Side-chain replacements in a minibinder for nucleoside 2-deoxyribosyltransferase

How can a small helical protein cover a surface where hydrophobic side chains lie among polar groups, exposed backbone and charges of both signs? That is the problem posed by this site, a short helix and nearby loops on nucleoside 2-deoxyribosyltransferase from Rhodospirillaceae. All the structures and binding changes described here are computed, and none is measured.

The target sequence: MQHGWSRNTPRREGRGGLWSRQPGVAVMPEGRPRIYLAGPEVFHAEARSLGARKVAICSAAGLDGVYPLDGVPDDEPEPTPRAGLAIFQHCLETMNACDALIANLTPFRGPSMDVGTAVEMGYMRGLGRPVFAYSNTALPYIQRVTVALGGRLPRREDGTPVDPEDMAVEPFGLADNLMVDGCVADSGHGARVVTRETQFVARWTDMTAFTEAVRRAAAVLLTPPCREREPLDMGGERV

The starting binder, 79 residues long: MSREEEFVLMLEYLIEQPGLSYEDHMKIAANILEMREESGDEFIEYAKEELEESDDPSEAVRAIREVLEEYEEEEEEEE

Co-folded model of the target and the binder:
Amino acid sequence: MQHGWSRNTPRREGRGGLWSRQPGVAVMPEGRPRIYLAGPEVFHAEARSLGARKVAICSAAGLDGVYPLDGVPDDEPEPTPRAGLAIFQHCLETMNACDALIANLTPFRGPSMDVGTAVEMGYMRGLGRPVFAYSNTALPYIQRVTVALGGRLPRREDGTPVDPEDMAVEPFGLADNLMVDGCVADSGHGARVVTRETQFVARWTDMTAFTEAVRRAAAVLLTPPCREREPLDMGGERV
Amino acid sequence: MSREEEFVLMLEYLIEQPGLSYEDHMKIAANILEMREESGDEFIEYAKEELEESDDPSEAVRAIREVLEEYEEEEEEEE
């Protein structure tokens, strides 16, 4: 019996290499940039449908979106540490084969983005590969923390905002933790986290911010490098 | 973003958080109002009255959002 995965998977290896070549005709290489699609919506009941939508959006922009659940059997893994660590190894292998990552920073189970996605962002930056990101909330991190702490954010005498344990809360107005936003900012492409405010019921399914992040990734990855030294930083640009 | 926009976003974020009771919504909204209150700020004063008079936090926040949009249109036309 054949799995639908092996029959229904888009040809990722259409670069198996035998292009027809004739003298004097330009060779047409076909390796689209491969983009790892990170985010907690892999836990959503409609995760595979959401992933297919994201892959289609990437394809329309000339990118090969790689969704972590693609090519993985539908069987639920055993609820064991070993099974979880095997999934981790699969995710590493998948990221190793990708040229970039787009992260969904929409808050997950609290005021912060998904920690697994943060690890994936750091991994790709460790490989020197660019990271792009979006969030379906426009509210900055510090204000999400303020709401989570009951609507008050006390300050030390020096003005540092703190939580009830007197642990400092980052005051920088970033979309999430500074290390997370930093992965995007340090990627050398000048793009920032794309933010859009969406209705709660649509925060996992609205693709407007994701589509803009794909457009930005395509603009970077499909454009030949400029010969200009030390390009200007375009921080603070409109979305 | 304007201070008013950020304030309304905080209220919208609050009412959409799962697991909060009506009492929690009102208590946290009151804390947000205290944090943002400035003398003579007519928008914040309106928002406070709307939340205090409403028995439905979601409807109150929607009304506050609508008024903010009217407020911002007037400011843009003056500039």

Every replacement is in the binder. Each variant is made from, and compared with, the best design so far, called the template.

1. Does the p.Ile32Lys variant outperform the template at binding? No, it is predicted to underperform by a wide margin. Ile32, in the binder's second helix, only grazes target Val147 and Gly151, yet with lysine there the binder has no reliable placement on the target. A charge may be hard to accommodate where a branched hydrocarbon sits at the edge of the interface. Ile32 stays.

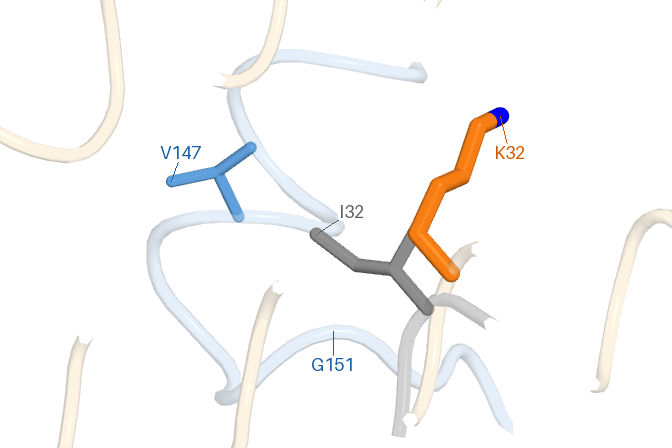
The p.Ile32Lys replacement, with the old side chain in gray, the new one in orange, and target Val147 and Gly151 in blue. The close-ups each come from a single predicted structure, whose polar contacts are dashed; the text goes by what most predictions agree on, which may be fewer bonds.

2. What happens to binding when p.Glu38Asp and p.Val61Ile are introduced together? Predicted binding stays put. Neither position, in the second and fourth helices respectively, makes a lasting contact with the target before or after, and both replacements preserve the side chain's character. Binder Met1 loses its contact with target Pro140 at no evident cost. The template is unchanged.

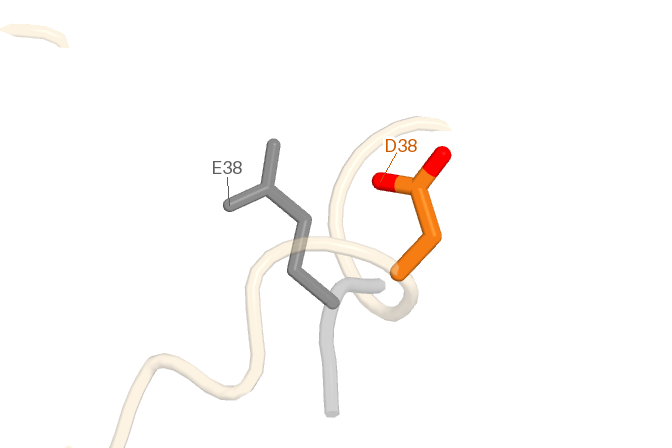
The p.Glu38Asp replacement, with no target residue near enough to draw.

3. Does p.Ser58Ala help or harm binding? Neither, really, according to the prediction. Removing this hydroxyl in the fourth helix alters a position that engages the target with neither side chain. Binder Met1 again leaves target Pro140, which suggests that this contact matters little. The replacement is not kept.

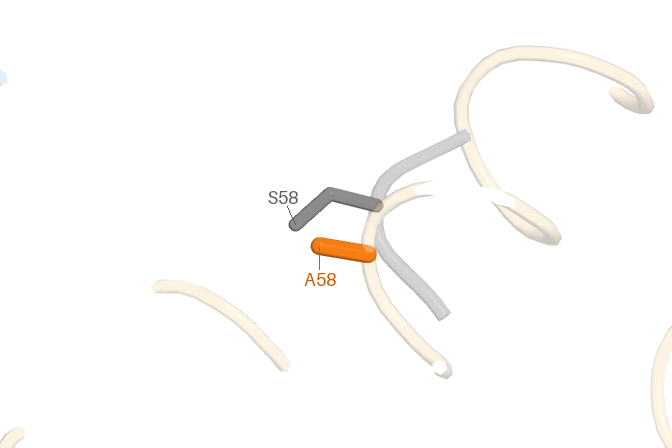
The p.Ser58Ala replacement, too far from the target for any of its residues to appear.

4. Does p.Ile32Ser weaken or strengthen binding to the target? It greatly weakens predicted binding. The light touch of isoleucine on target Val147 and Gly151 gives way to a complex that cannot be modelled with confidence. Since small, neutral serine fails as lysine does, charge or length alone cannot be the explanation. More likely, the hydrophobic bulk of Ile32 supports the binding face, and the template retains it.

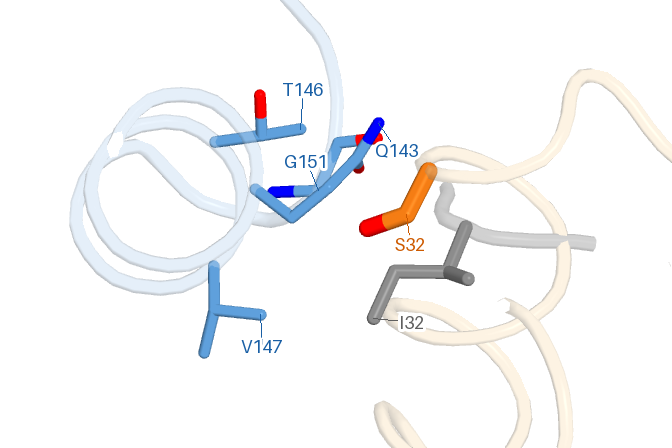
The p.Ile32Ser replacement beside target Gln143, Thr146, Val147 and Gly151.

5. Does p.Met35Glu favour or disfavour binding? It favours binding in the prediction. Methionine at this second-helix position rests against target Thr146, whereas glutamate lies against target Arg152. An acidic side chain plausibly suits that positively charged neighbour, although the contact seen here is packing rather than a definite salt bridge. This variant becomes the template.

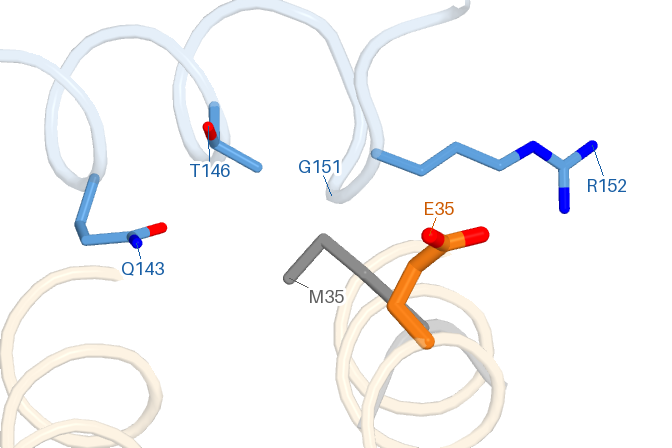
The p.Met35Glu replacement with target Gln143, Thr146, Gly151 and Arg152.

6. Does the p.Glu35Tyr variant bind better than the template? No, it is predicted to underperform. Tyrosine still lies against target Arg152, so mere contact with the arginine seems insufficient, and the missing negative charge may be the difference. Elsewhere, binder Glu6 loses its hydrogen bond to target Gln143, which could also contribute. Binder Glu16 is no longer close to the like charge of target Glu197, but any relief falls short. Glu35 stays.

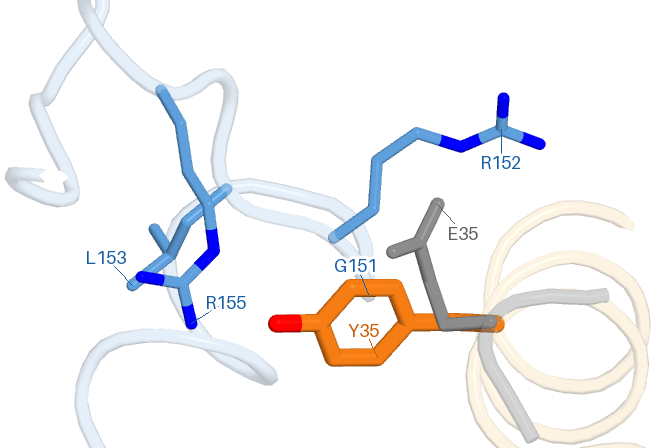
The p.Glu35Tyr replacement with target Gly151, Arg152, Leu153 and Arg155.

7. What happens to binding with p.Glu6Tyr? Predicted binding decreases sharply. Glu6, in the first helix, packs against target Gln143 and forms a hydrogen bond with it. With tyrosine, no dependable arrangement of the complex emerges. A bulky ring probably cannot reproduce the way a flexible carboxylate side chain meets the glutamine amide. The template keeps Glu6.

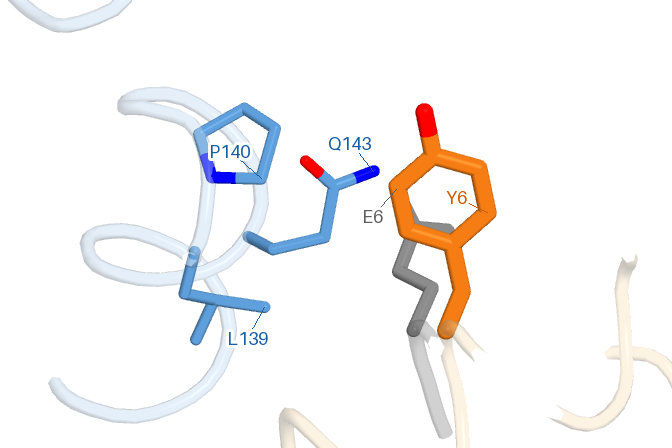
The p.Glu6Tyr replacement near target Leu139, Pro140 and Gln143.

8. Put plainly, does p.Ile44Phe help or harm binding? It is predicted to help. Neither isoleucine nor phenylalanine at this third-helix position stays in touch with the target, so direct contacts do not explain the gain. Binder Glu16 ceases to sit near target Glu197, but that also occurs in the poorer p.Glu35Tyr variant. The larger ring may adjust the binder's own packing. Phe44 is carried forward.

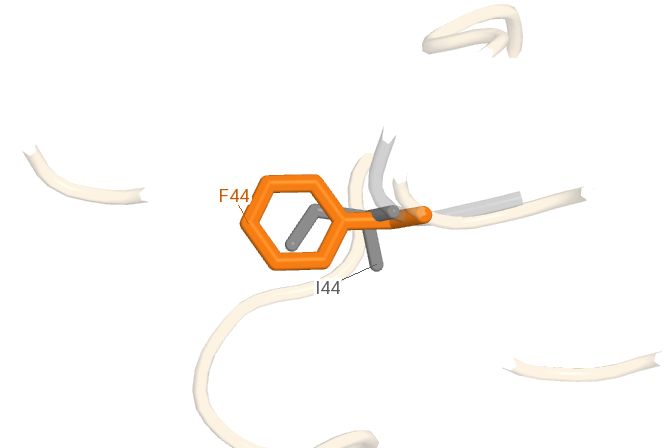
The p.Ile44Phe replacement, with no target residue within drawing range.

9. Do p.Glu5Arg and p.Val67Gly together weaken or strengthen binding? They strengthen modelled binding. In the first helix, Glu5 has no regular partner on the target, while Arg5 forms a salt bridge with target Glu197. Binder Arg65 gains a salt bridge to the same glutamate, and binder Glu12 no longer holds its negative charge close by. Position 67, in the fourth helix, remains out of contact. Better charge matching around Glu197 is the likely reason, though neither replacement is tested alone. Both enter the template.

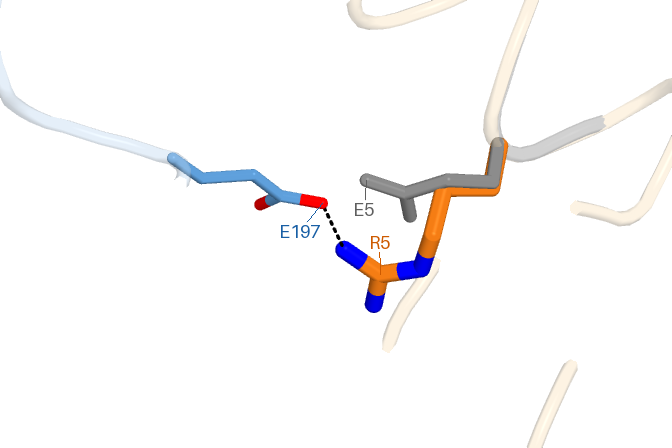
The p.Glu5Arg replacement and target Glu197.

10. Does the combination of p.Gln17Leu, p.Tyr22Glu and p.Pro57Leu favour or disfavour binding? It is computed to favour binding. In the loop after the first helix, Gln17 only brushes target Val147, whereas Leu17 packs against it, hydrocarbon on hydrocarbon. Positions 22 and 57, in the second and fourth helices, have no persistent target contact either way. The gain comes despite the loss of two interactions present in the current template, a salt bridge from binder Glu35 to target Arg152 and a hydrogen bond from binder Arg36 to target Gln143. Fuller burial of Val147 may be responsible, but the effects cannot be separated. All three replacements are kept.

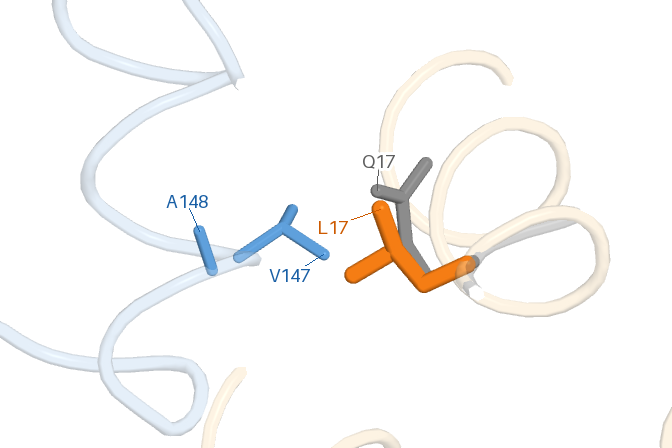
The p.Gln17Leu replacement beside target Val147 and Ala148.

11. Does the p.Glu77Ala variant outperform the template? No, they are predicted to bind alike. This position lies near the end of the fourth helix, where neither glutamate nor alanine engages the target, so the charge removed appears to have no role at the interface. The template stays as it is.

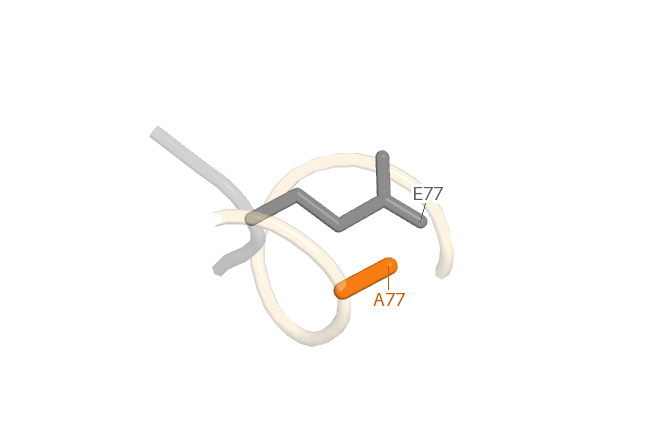
The p.Glu77Ala replacement, with no target residue close enough to show.

12. What happens to binding when p.Leu17Tyr is combined with p.Asn31Leu? It is expected to decrease. In the loop, Tyr17 rests on target Ala148 instead of Val147. In the second helix, Asn31 forms hydrogen bonds with the backbone of target Gly150 and with target Arg152, and packs along Gly151 and Arg152. Leucine is similar in size but has no polar side-chain group, and it only skims those residues. The binder's Glu35 salt bridge and Arg36 hydrogen bond return without making up the difference. Losing the amide is a plausible cause, although the shift away from Val147 may share the blame. Neither replacement is kept.

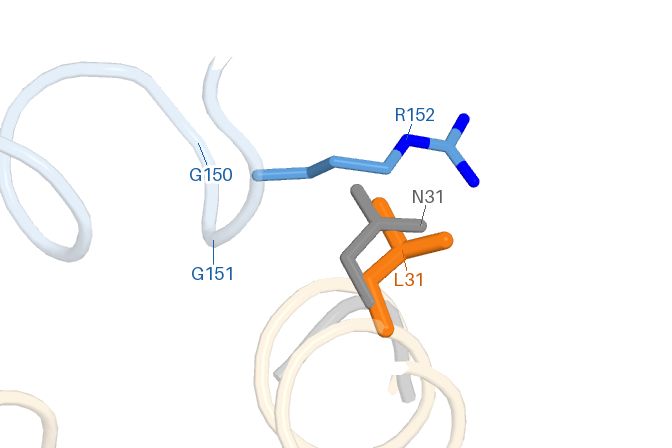
The p.Asn31Leu replacement with target Gly150, Gly151 and Arg152.

13. Do p.Arg5Tyr and p.Met10Tyr help or harm binding? They harm predicted binding severely. Both lie in the first helix. Tyr5 gives up the arginine's packing and salt bridge with target Glu197. Tyr10 touches the same target residues as methionine, namely Leu139, Gln143, Thr146 and Val147, but its surroundings change. Binder Leu9 leaves target Leu139 and Glu197, and binder Met1 leaves target Ala138. Meanwhile, binder Tyr13 reaches target Thr137, and binder Glu16 gains contact with target Gln199 and a hydrogen bond to the Phe200 backbone. This pattern suggests a displaced helix, whether from the rigid ring at position 10, the lost charge pair or both. Arg5 and Met10 stay.

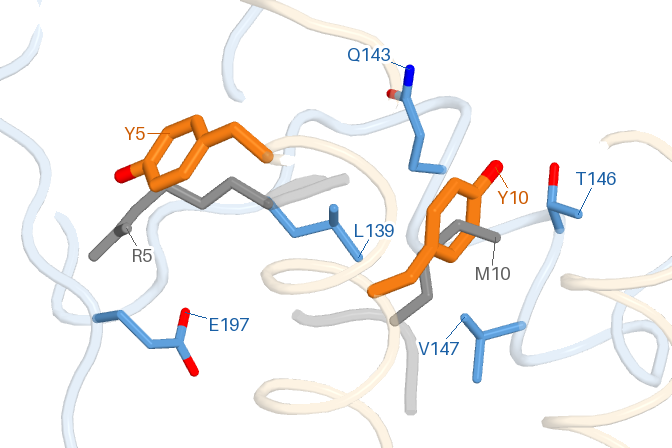
The p.Met10Tyr and p.Arg5Tyr replacements with target Leu139, Gln143, Thr146, Val147 and Glu197.

14. Does p.Ile32His weaken or strengthen binding? It weakens computed binding by a large amount. In this template, Ile32 of the second helix packs against target Gly151, and histidine leaves the binder without a trustworthy docked position. Lysine, serine and histidine differ widely in shape, but all are more polar than isoleucine, which supports the inference that this position needs a hydrophobic side chain. Ile32 is retained.

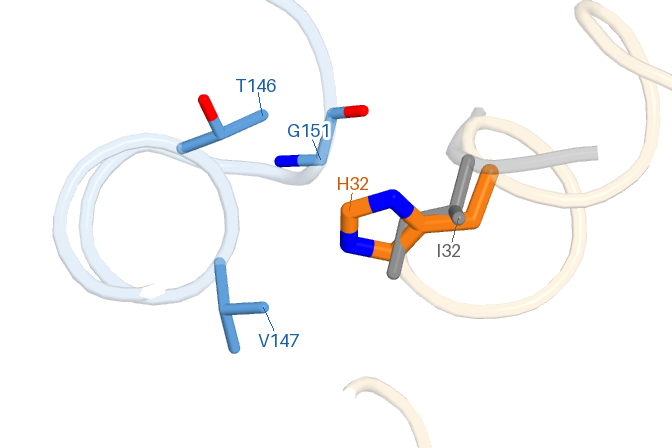
The p.Ile32His replacement near target Thr146, Val147 and Gly151.

15. Do p.Arg5Asn, p.Ile28Leu and p.Glu35Phe together favour or disfavour binding? They strongly disfavour it in the prediction. In the template, first-helix Arg5 pairs with target Glu197, while second-helix Ile28 and Glu35 lie against target Gly150 and Arg152 respectively. The variant's placement is too uncertain for new contacts to be described. Removing two charges that complement the target could explain the decline, but the altered branching at position 28 cannot be ruled out. None of the three is adopted.

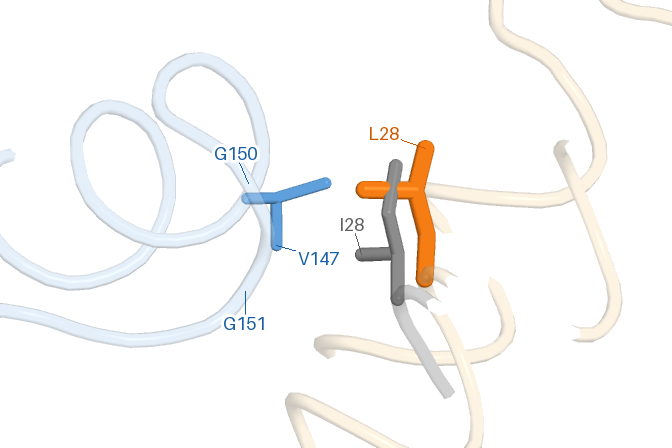
The p.Ile28Leu replacement with target Val147, Gly150 and Gly151.

16. Does the p.Glu74Ala variant outperform the template at binding? No, their predicted performance is about the same. This fourth-helix position has no sustained contact with the target as either glutamate or alanine, so there is apparently little to gain or lose. The template is unchanged.

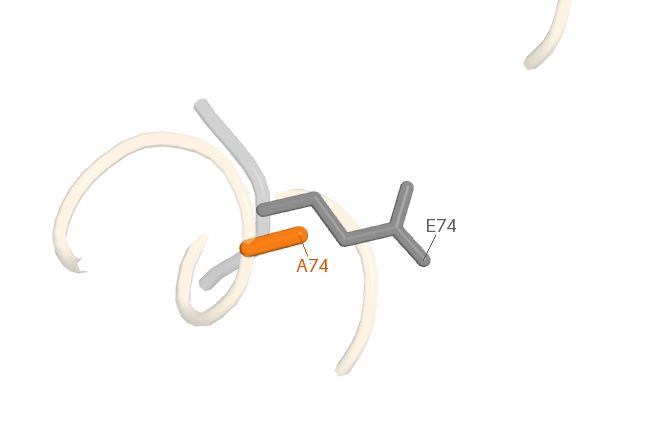
The p.Glu74Ala replacement, with no target residue near enough to be included.

The best design overall is variant 10, which carries p.Glu5Arg, p.Gln17Leu, p.Tyr22Glu, p.Met35Glu, p.Ile44Phe, p.Pro57Leu and p.Val67Gly. It is predicted to bind far better than the starting design, and its interface is modelled with confidence.

Its sequence: MSREREFVLMLEYLIELPGLSEEDHMKIAANILEEREESGDEFFEYAKEELEESDDLSEAVRAIREGLEEYEEEEEEEE

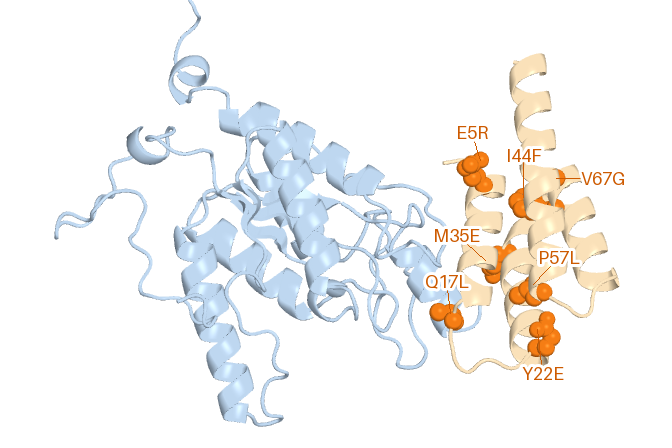
The whole final complex, with the target in pale blue, the binder in pale orange and the side chains that differ from the start as orange spheres.

What, then, does this target want from a binder? The predictions favour a largely hydrophobic centre, with binder Leu9, Met10, Tyr13, Leu14 and Leu17 covering the patch around target Leu139 and Val147, and binder Ile28 and Ile32 lying against target Gly150 and Gly151. Around it they favour matched polar groups: binder Glu6 for target Gln143, the Asn31 amide for the Gly150 backbone and Arg152, acidic Glu34 and Glu35 beside Arg152, and basic Arg5 and Arg65 facing Glu197. The evidence is most direct at binder positions 6, 32 and 35, each tested alone. The other assignments rest on grouped replacements or modelled contacts.

The predictions argue against polar side chains at position 32 and tyrosine at positions 6 and 35. Less certainly, they argue against removing the Arg5 charge or the Asn31 amide, and against tyrosine at position 10 or 17. Away from the interface, small changes are mostly neutral, although phenylalanine is favoured over isoleucine at position 44 for reasons the contacts leave open.